The surface this binder covers is a mostly helical patch, part hydrophobic and part polar, on a RelE/StbE family mRNA interferase toxin from Pseudobdellovibrionaceae. The binder is a nanobody, with three variable loops (CDR1, CDR2 and CDR3) on a supporting framework. All structures and binding changes here come from a model's assessment of each mutant's interface, not from measurement.

Target sequence: MWDVFEKKSAVKNIDKLPPSILEKYEFWKSVVQVSGTEGLKAFSGFKDHALKGEWKGFRSSYLNDAFRVIYQIERNEVRIFVIDVNHHDYRRK

Starting binder: QVQLVESGGGLVQAGGSLRLSCAASGSISSINLLGWYRQAPGKQRELVAAITRGGYPMYADSVKGRFTLSRDNAKNTVYLQMNSLKPEDTAVYYCNVLSPSVYWGQGTQVTVSS

Predicted complex (target, then binder):
Amino acid sequence: MWDVFEKKSAVKNIDKLPPSILEKYEFWKSVVQVSGTEGLKAFSGFKDHALKGEWKGFRSSYLNDAFRVIYQIERNEVRIFVIDVNHHDYRRK
Amino acid sequence: QVQLVESGGGLVQAGGSLRLSCAASGSISSINLLGWYRQAPGKQRELVAAITRGGYPMYADSVKGRFTLSRDNAKNTVYLQMNSLKPEDTAVYYCNVLSPSVYWGQGTQVTVSS
């Protein structure tokens, strides 16, 4: 069993999610809790991938075309840290 | 506090169908995820299909279009209809309920012969 931890800023964004996106996030969390990030490979729609550049060391999964889960894997422990669940909007920098 | 009993496994020829059942007892009204996992010998456990609290079913890529998850609220039972079965579907299938605590059944063997 994997532990999923949500940063405070991520919790605020999760509280604002549209209902259908929140359900996909809950599904994503459950896959990771039981099967880790390897479990996400069974669902190509998540398009789970490593990030580059300034986000090196982080990963992203799609909840839909507009929303992403940004997270990292805690080294030496079976833990996932959700950094953000947010609208994919490059203007938000 | 929640008990899960899987049934419906067995031996079937490739191309055939099976219907797995998972009867739940206890308080399951707050379930965040209700679904089926499977594990073949020497492989990692993988999610097959699940339904969220809002009733949206999701399926692994490998079973999409062949497996259908449904629910009978009167019996507190979920069903996995497995059609067009392949030898690759051979595994122990586990029902899983996520609520305040994670609950697993004991599993039911599905064997698909060529």

Residues are numbered sequentially along each chain, not by an antibody scheme, and substitutions are always in the binder. At the start, the binder's Leu33, Leu47, Ala50 and Met58 surround the target's Phe27, while its Thr52 and Asp61 hydrogen-bond to the target's Glu23 and Ser44, respectively. Each mutant is built on the best design so far and compared with it.

A quick check on alanine in place of Ser99: gain, loss or wash?

Prediction: A wash. This CDR3 position makes no steady contact with the target as either residue, so the lost hydroxyl has no evident job at the interface. The starting binder remains the best design so far.

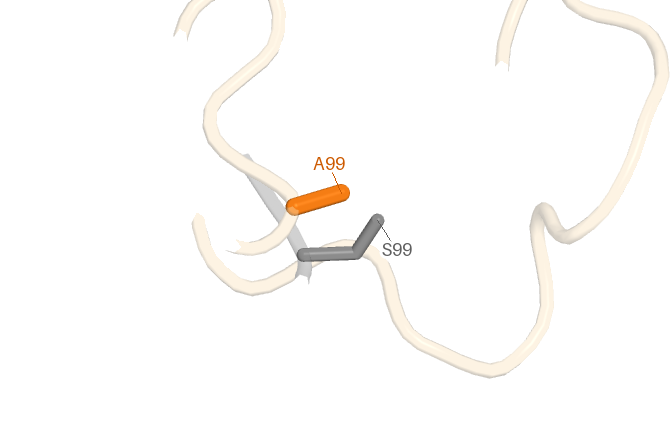
Alanine in place of Ser99, with no target residue near enough to draw; close-ups show old side chains in gray, new ones in orange and target residues in blue. Here and below, any dashes link polar atoms that lie close in one sampled model; the text goes by what most predictions agree on, which may be fewer bonds.

Is the mutant with leucine in place of Ala50, isoleucine in place of Thr52 and arginine in place of Tyr59 going to bind worse?

Prediction: Yes, far worse, and the model cannot place it reliably. In CDR2, Ala50 lies against the target's Phe27 and Thr52 hydrogen-bonds to its Glu23. Leucine may crowd the ring, and isoleucine has no hydroxyl to offer, but none of the three substitutions can be singled out.

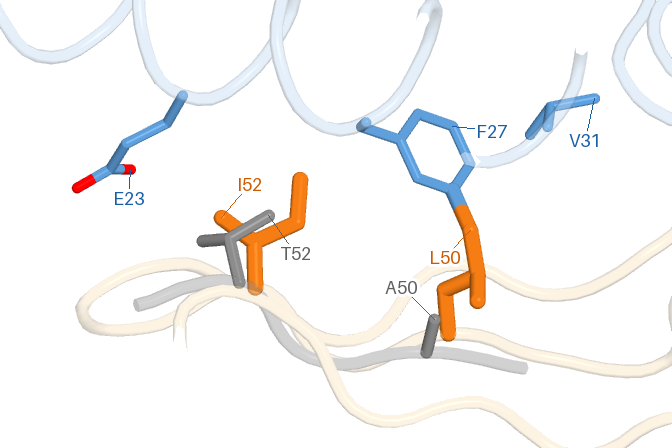
Isoleucine in place of Thr52 and leucine in place of Ala50, with the target's Glu23, Phe27 and Val31.

Would lysine in place of Asn32, glutamine in place of Met58 and alanine in place of Ser99 hurt binding?

Prediction: No, they should help. Lys32 in CDR1 hydrogen-bonds to the target's Gln33, where asparagine had no steady partner. Gln58 keeps methionine's contact with the target's Phe27 and adds a hydrogen bond to its Lys24. These polar links plausibly outweigh Thr52's lost bond to the target's Glu23, though their shares are unknown. All three substitutions carry forward.

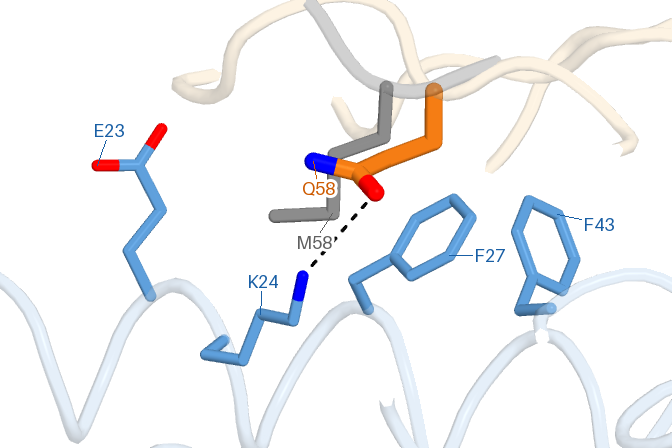
Glutamine in place of Met58, with the target's Glu23, Lys24, Phe27 and Phe43.

True or false: serine in place of Leu33, tyrosine in place of Gln58 and tryptophan in place of Tyr59 make a weaker binder.

Prediction: True, much weaker, with no dependable binding geometry. Leu33 normally covers the target's Phe27 and Ser30, and serine offers far less nonpolar surface. Tyrosine may also be too bulky where Gln58 reaches the target's Lys24, but both explanations are guesses.

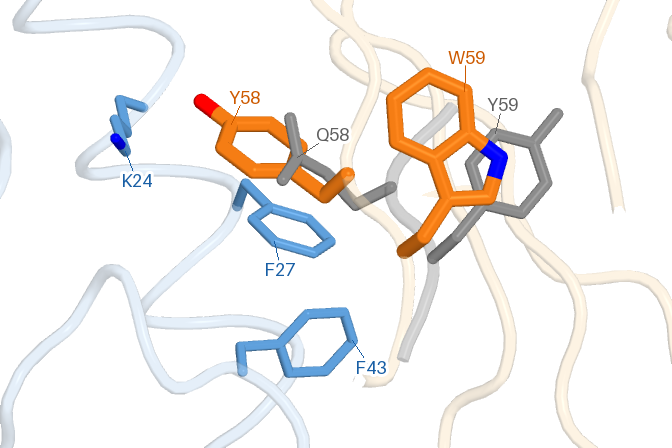
Tyrosine in place of Gln58 and tryptophan in place of Tyr59, with the target's Lys24, Phe27 and Phe43.

What do threonine in place of Leu34, glutamate in place of Gln58 and lysine in place of Ala99 do to binding?

Prediction: Binding weakens. Glu58 turns the hydrogen bond with the target's Lys24 into a salt bridge and touches both its Phe27 and Phe43, which looks favorable. Binder positions 34 and 99 have no steady target contact before or after, so the contacts leave this loss unexplained.

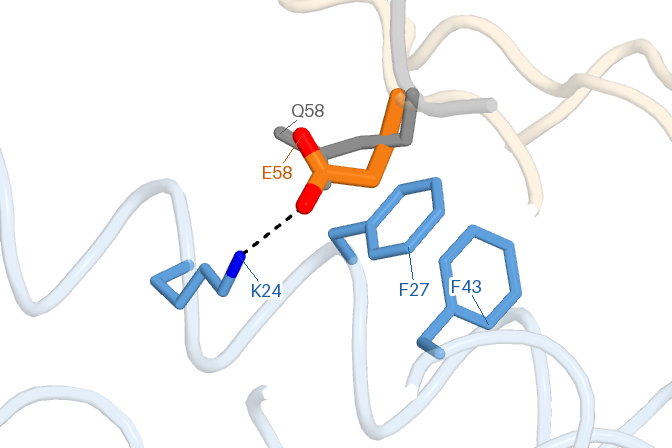
Glutamate in place of Gln58, with the target's Lys24, Phe27 and Phe43.

Gain, loss or wash for valine in place of Ala50, glutamate in place of Tyr59 and proline in place of Leu98?

Prediction: A large loss, with no trustworthy complex to inspect. Leu98 in CDR3 spans the target's Ser30, Gln33 and Val34; proline has less reach and constrains the backbone. Valine also adds bulk beside the target's Phe27, so there is more than one possible cause.

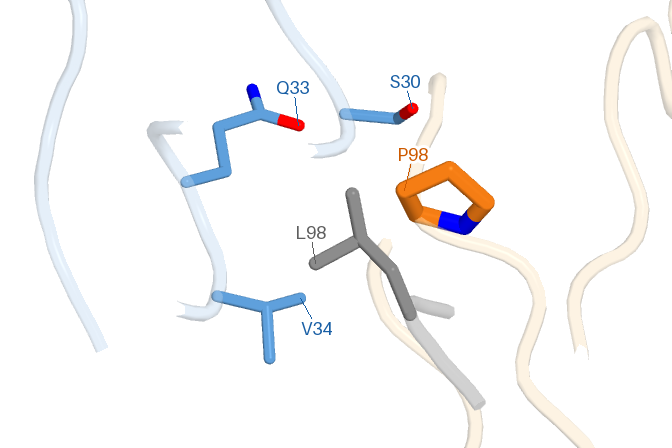
Proline in place of Leu98, with the target's Ser30, Gln33 and Val34.

Will the mutant with threonine in place of Leu34, glutamate in place of Gln58 and glycine in place of Pro100 bind worse?

Prediction: No, better, and all three substitutions are kept. Glu58 again pairs with the target's Lys24, while Gly100 just grazes its Met1. The binder's Leu33, Leu47 and Tyr56 gain contacts with the target's Val31, Gly39 and Lys24, respectively.

The earlier mutant with Thr34 and Glu58 loses ground, so the difference lies in keeping Ala99, introducing Gly100, or both. Glycine may let CDR3 settle more comfortably than proline does.

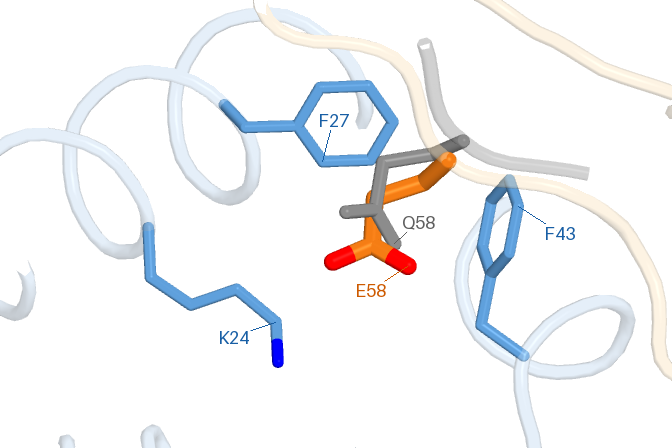
Glutamate in place of Gln58, with the target's Lys24, Phe27 and Phe43.

Would valine in place of Leu33, methionine in place of Glu58 and leucine in place of Tyr59 hurt binding?

Prediction: Yes, badly. The shorter Val33 loses the target's Phe27 and Val31, touching its Glu26 and Ser30 instead. Met58 still meets both target phenylalanines but cannot form the salt bridge. Either loss could matter, whereas position 59 remains at the fringe of the interface.

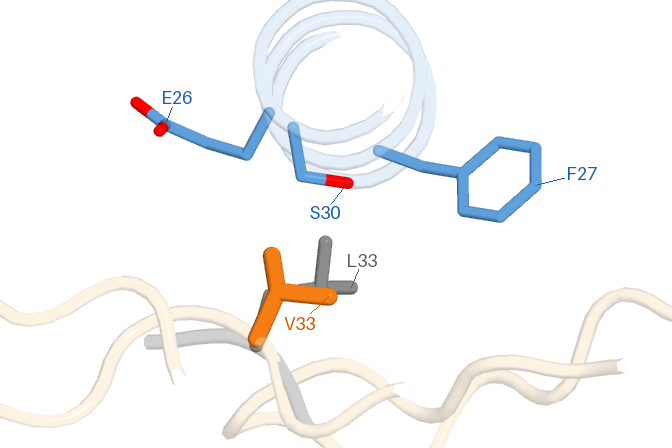
Valine in place of Leu33, with the old binder laid onto the new pose and the target's Glu26, Phe27 and Ser30.

True or false: leucine in place of Tyr56, leucine in place of Tyr59 and methionine in place of Leu98 weaken binding.

Prediction: True, and the binder shifts on the target. Tyr56 in CDR2 lies across the target's Glu23, Lys24 and Phe27, but leucine reaches only Glu23. Met98 keeps the target's Ser30 and loses its Met1, Gln33 and Val34. A broad ring and a branched side chain seem to fit these spots better than their replacements.

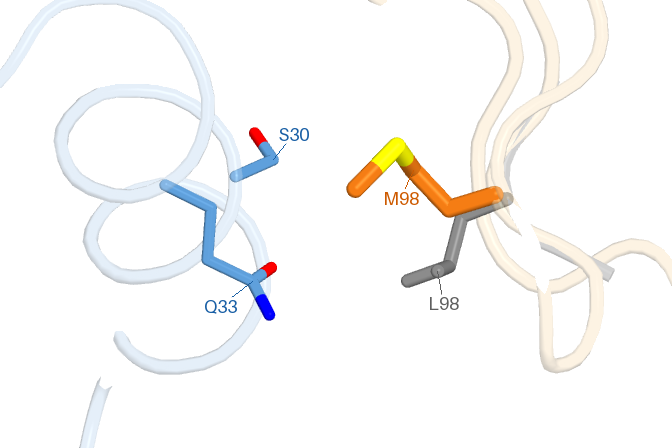
Methionine in place of Leu98, with the old binder laid onto the new pose and the target's Ser30 and Gln33.

What consequence does tyrosine in place of Ala50 have for binding?

Prediction: It becomes far weaker, and the model finds no convincing placement. Here one substitution is responsible. Alanine's methyl group already touches the target's Phe27, so a whole ring probably has no room. That reading also fits the mutants containing Leu50 or Val50.

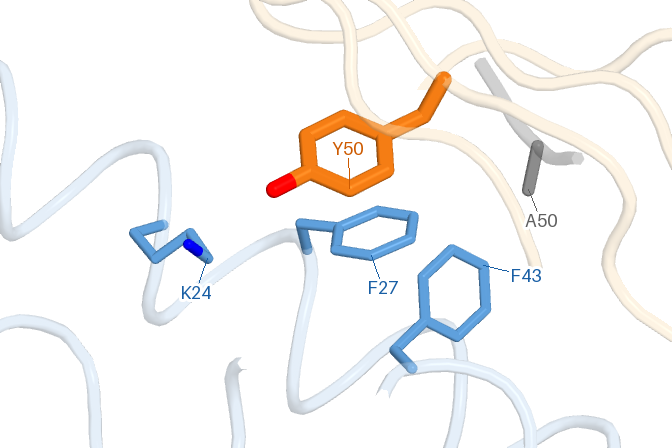
Tyrosine in place of Ala50, with the target's Lys24, Phe27 and Phe43.

A quick check on glycine in place of Arg53: gain, loss or wash?

Prediction: A gain, and Gly53 joins the best design so far. Neither residue makes steady contact with the target, so contacts do not account for it. Added flexibility in CDR2, or the removal of a positive charge, might help indirectly.

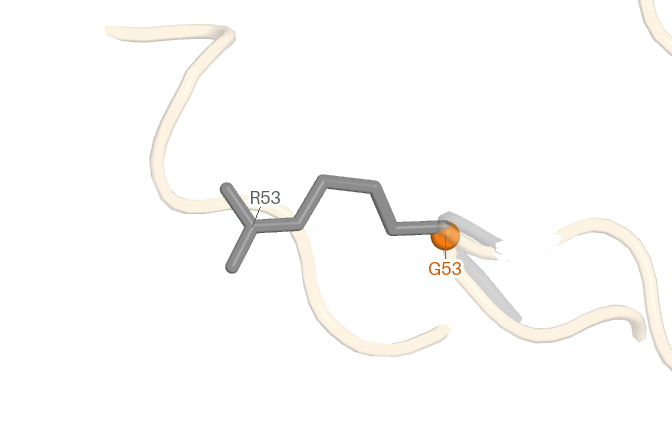
Glycine in place of Arg53, with no target residue near enough to draw.

Is the mutant with histidine in place of Leu33 going to bind worse?

Prediction: Yes, far worse. Histidine retains the target's Ser30 but loses its Phe27 and Val31. A flat, polar ring appears to be a poor match for this hydrophobic spot. With the serine and valine mutants, this suggests that both leucine's shape and its nonpolar character count.

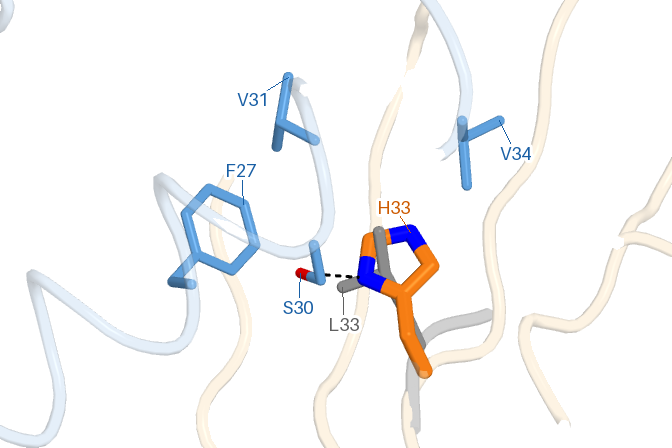
Histidine in place of Leu33, with the target's Phe27, Ser30, Val31 and Val34.

Would glutamate in place of Tyr56, isoleucine in place of Leu98 and isoleucine in place of Gly100 hurt binding?

Prediction: Yes, severely, and the binder moves. Glu56 holds none of tyrosine's contacts, despite the target's Lys24 being a potential charge partner. Ile98 only brushes the target's Ser30, and Ile100 has no steady contact. Thinner coverage by both CDR2 and CDR3 is the likely cost.

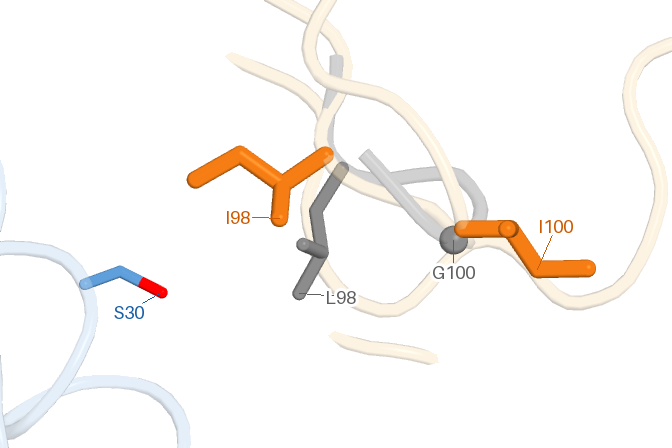
Isoleucine in place of both Leu98 and Gly100, with the old binder laid onto the new pose and the target's Ser30.

True or false: alanine in place of Glu58, phenylalanine in place of Gly100 and leucine in place of Val102 make a weaker binder.

Prediction: True. Ala58 still touches the target's Phe27 and Phe43 but gives up the salt bridge to its Lys24, a plausible contributor. The larger CDR3 residues find no new partners: Phe100 merely grazes the target's Met1, and Leu102 meets its Met1 and Val34, as valine does.

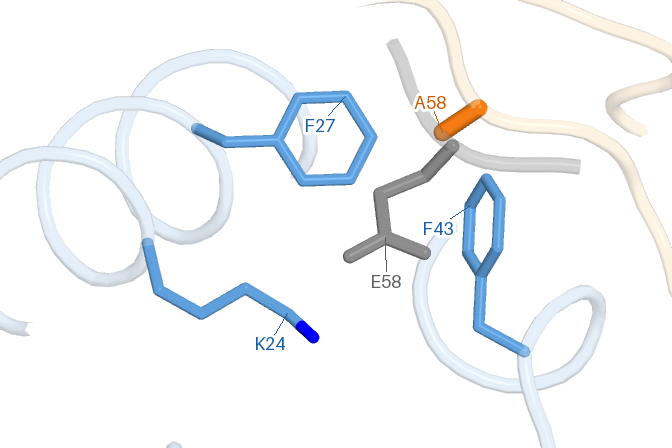
Alanine in place of Glu58, with the target's Lys24, Phe27 and Phe43.

How do asparagine in place of Thr52, serine in place of Leu98 and threonine in place of Ser101 affect binding?

Prediction: It weakens greatly. Asn52 loses threonine's contact with the target's Phe27, and the small, polar Ser98 only skims the target's Ser30 and Val34. Position 101 stays marginal. Stripping nonpolar contact from two parts of the interface probably explains the drop.

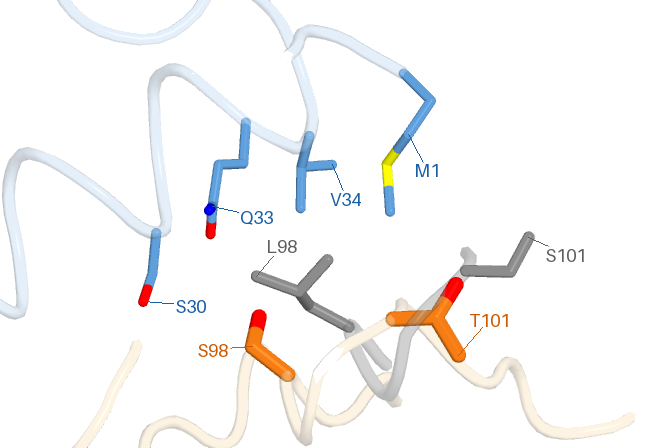
Serine in place of Leu98 and threonine in place of Ser101, with the target's Met1, Ser30, Gln33 and Val34.

Gain, loss or wash for isoleucine in place of Tyr59, histidine in place of Asn96 and isoleucine in place of Leu98?

Prediction: A large loss, with a shifted binder. Ile98 keeps only the target's Ser30, His96 loses asparagine's faint contact with the target's Val34, and Ile59 stays peripheral. Isoleucine branches closer to the backbone than leucine and may fit poorly at 98, though it is never tried alone.

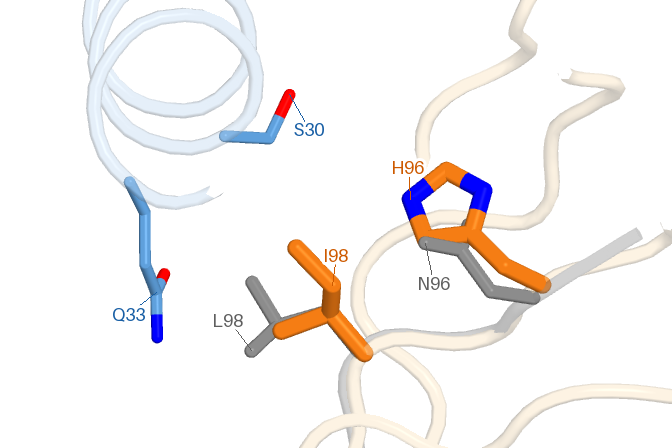
Isoleucine in place of Leu98 and histidine in place of Asn96, with the old binder laid onto the new pose and the target's Ser30 and Gln33.

The best design overall carries Lys32, Thr34, Gly53, Glu58, Ala99 and Gly100. It is predicted to bind far better than the starting nanobody, with moderate confidence in its modelled interface.

Final binder: QVQLVESGGGLVQAGGSLRLSCAASGSISSIKLTGWYRQAPGKQRELVAAITGGGYPEYADSVKGRFTLSRDNAKNTVYLQMNSLKPEDTAVYYCNVLAGSVYWGQGTQVTVSS

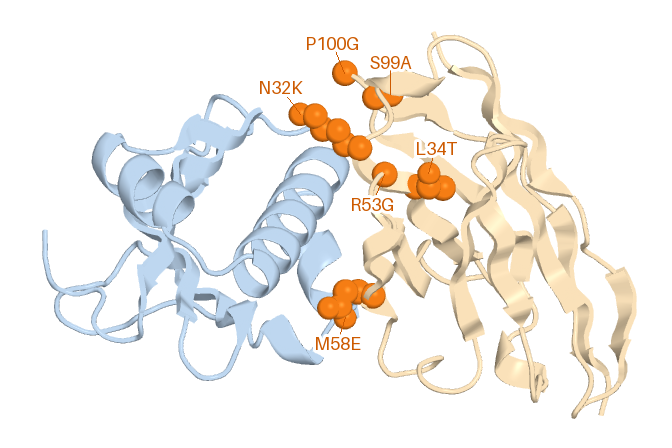
The final complex, with the target in pale blue, the binder in pale orange and side chains that differ from the start as orange spheres.

The predictions favor a binder that closely surrounds the target's Phe27, using leucine at 33, a small alanine at 50, threonine at 52 and a broad tyrosine at 56. Glutamate at 58 suits the spot where the target's Lys24 adjoins its two phenylalanines, although that salt bridge does not guarantee a gain. The binder's Leu98 and Val102 cover the target's Met1 and Val34, while framework Leu47 and Asp61 meet its Phe43 and Ser44, respectively. Glycine is favored at binder position 53, and possibly at 100.

The clearest things to avoid, each shown by a single substitution, are a bulky ring at 50 and a polar ring at 33. Every mutant that replaces the binder's Tyr56, Tyr59 or Leu98 is also predicted to bind worse, but always alongside other changes, so the case for keeping those is less direct, especially for the peripheral Tyr59.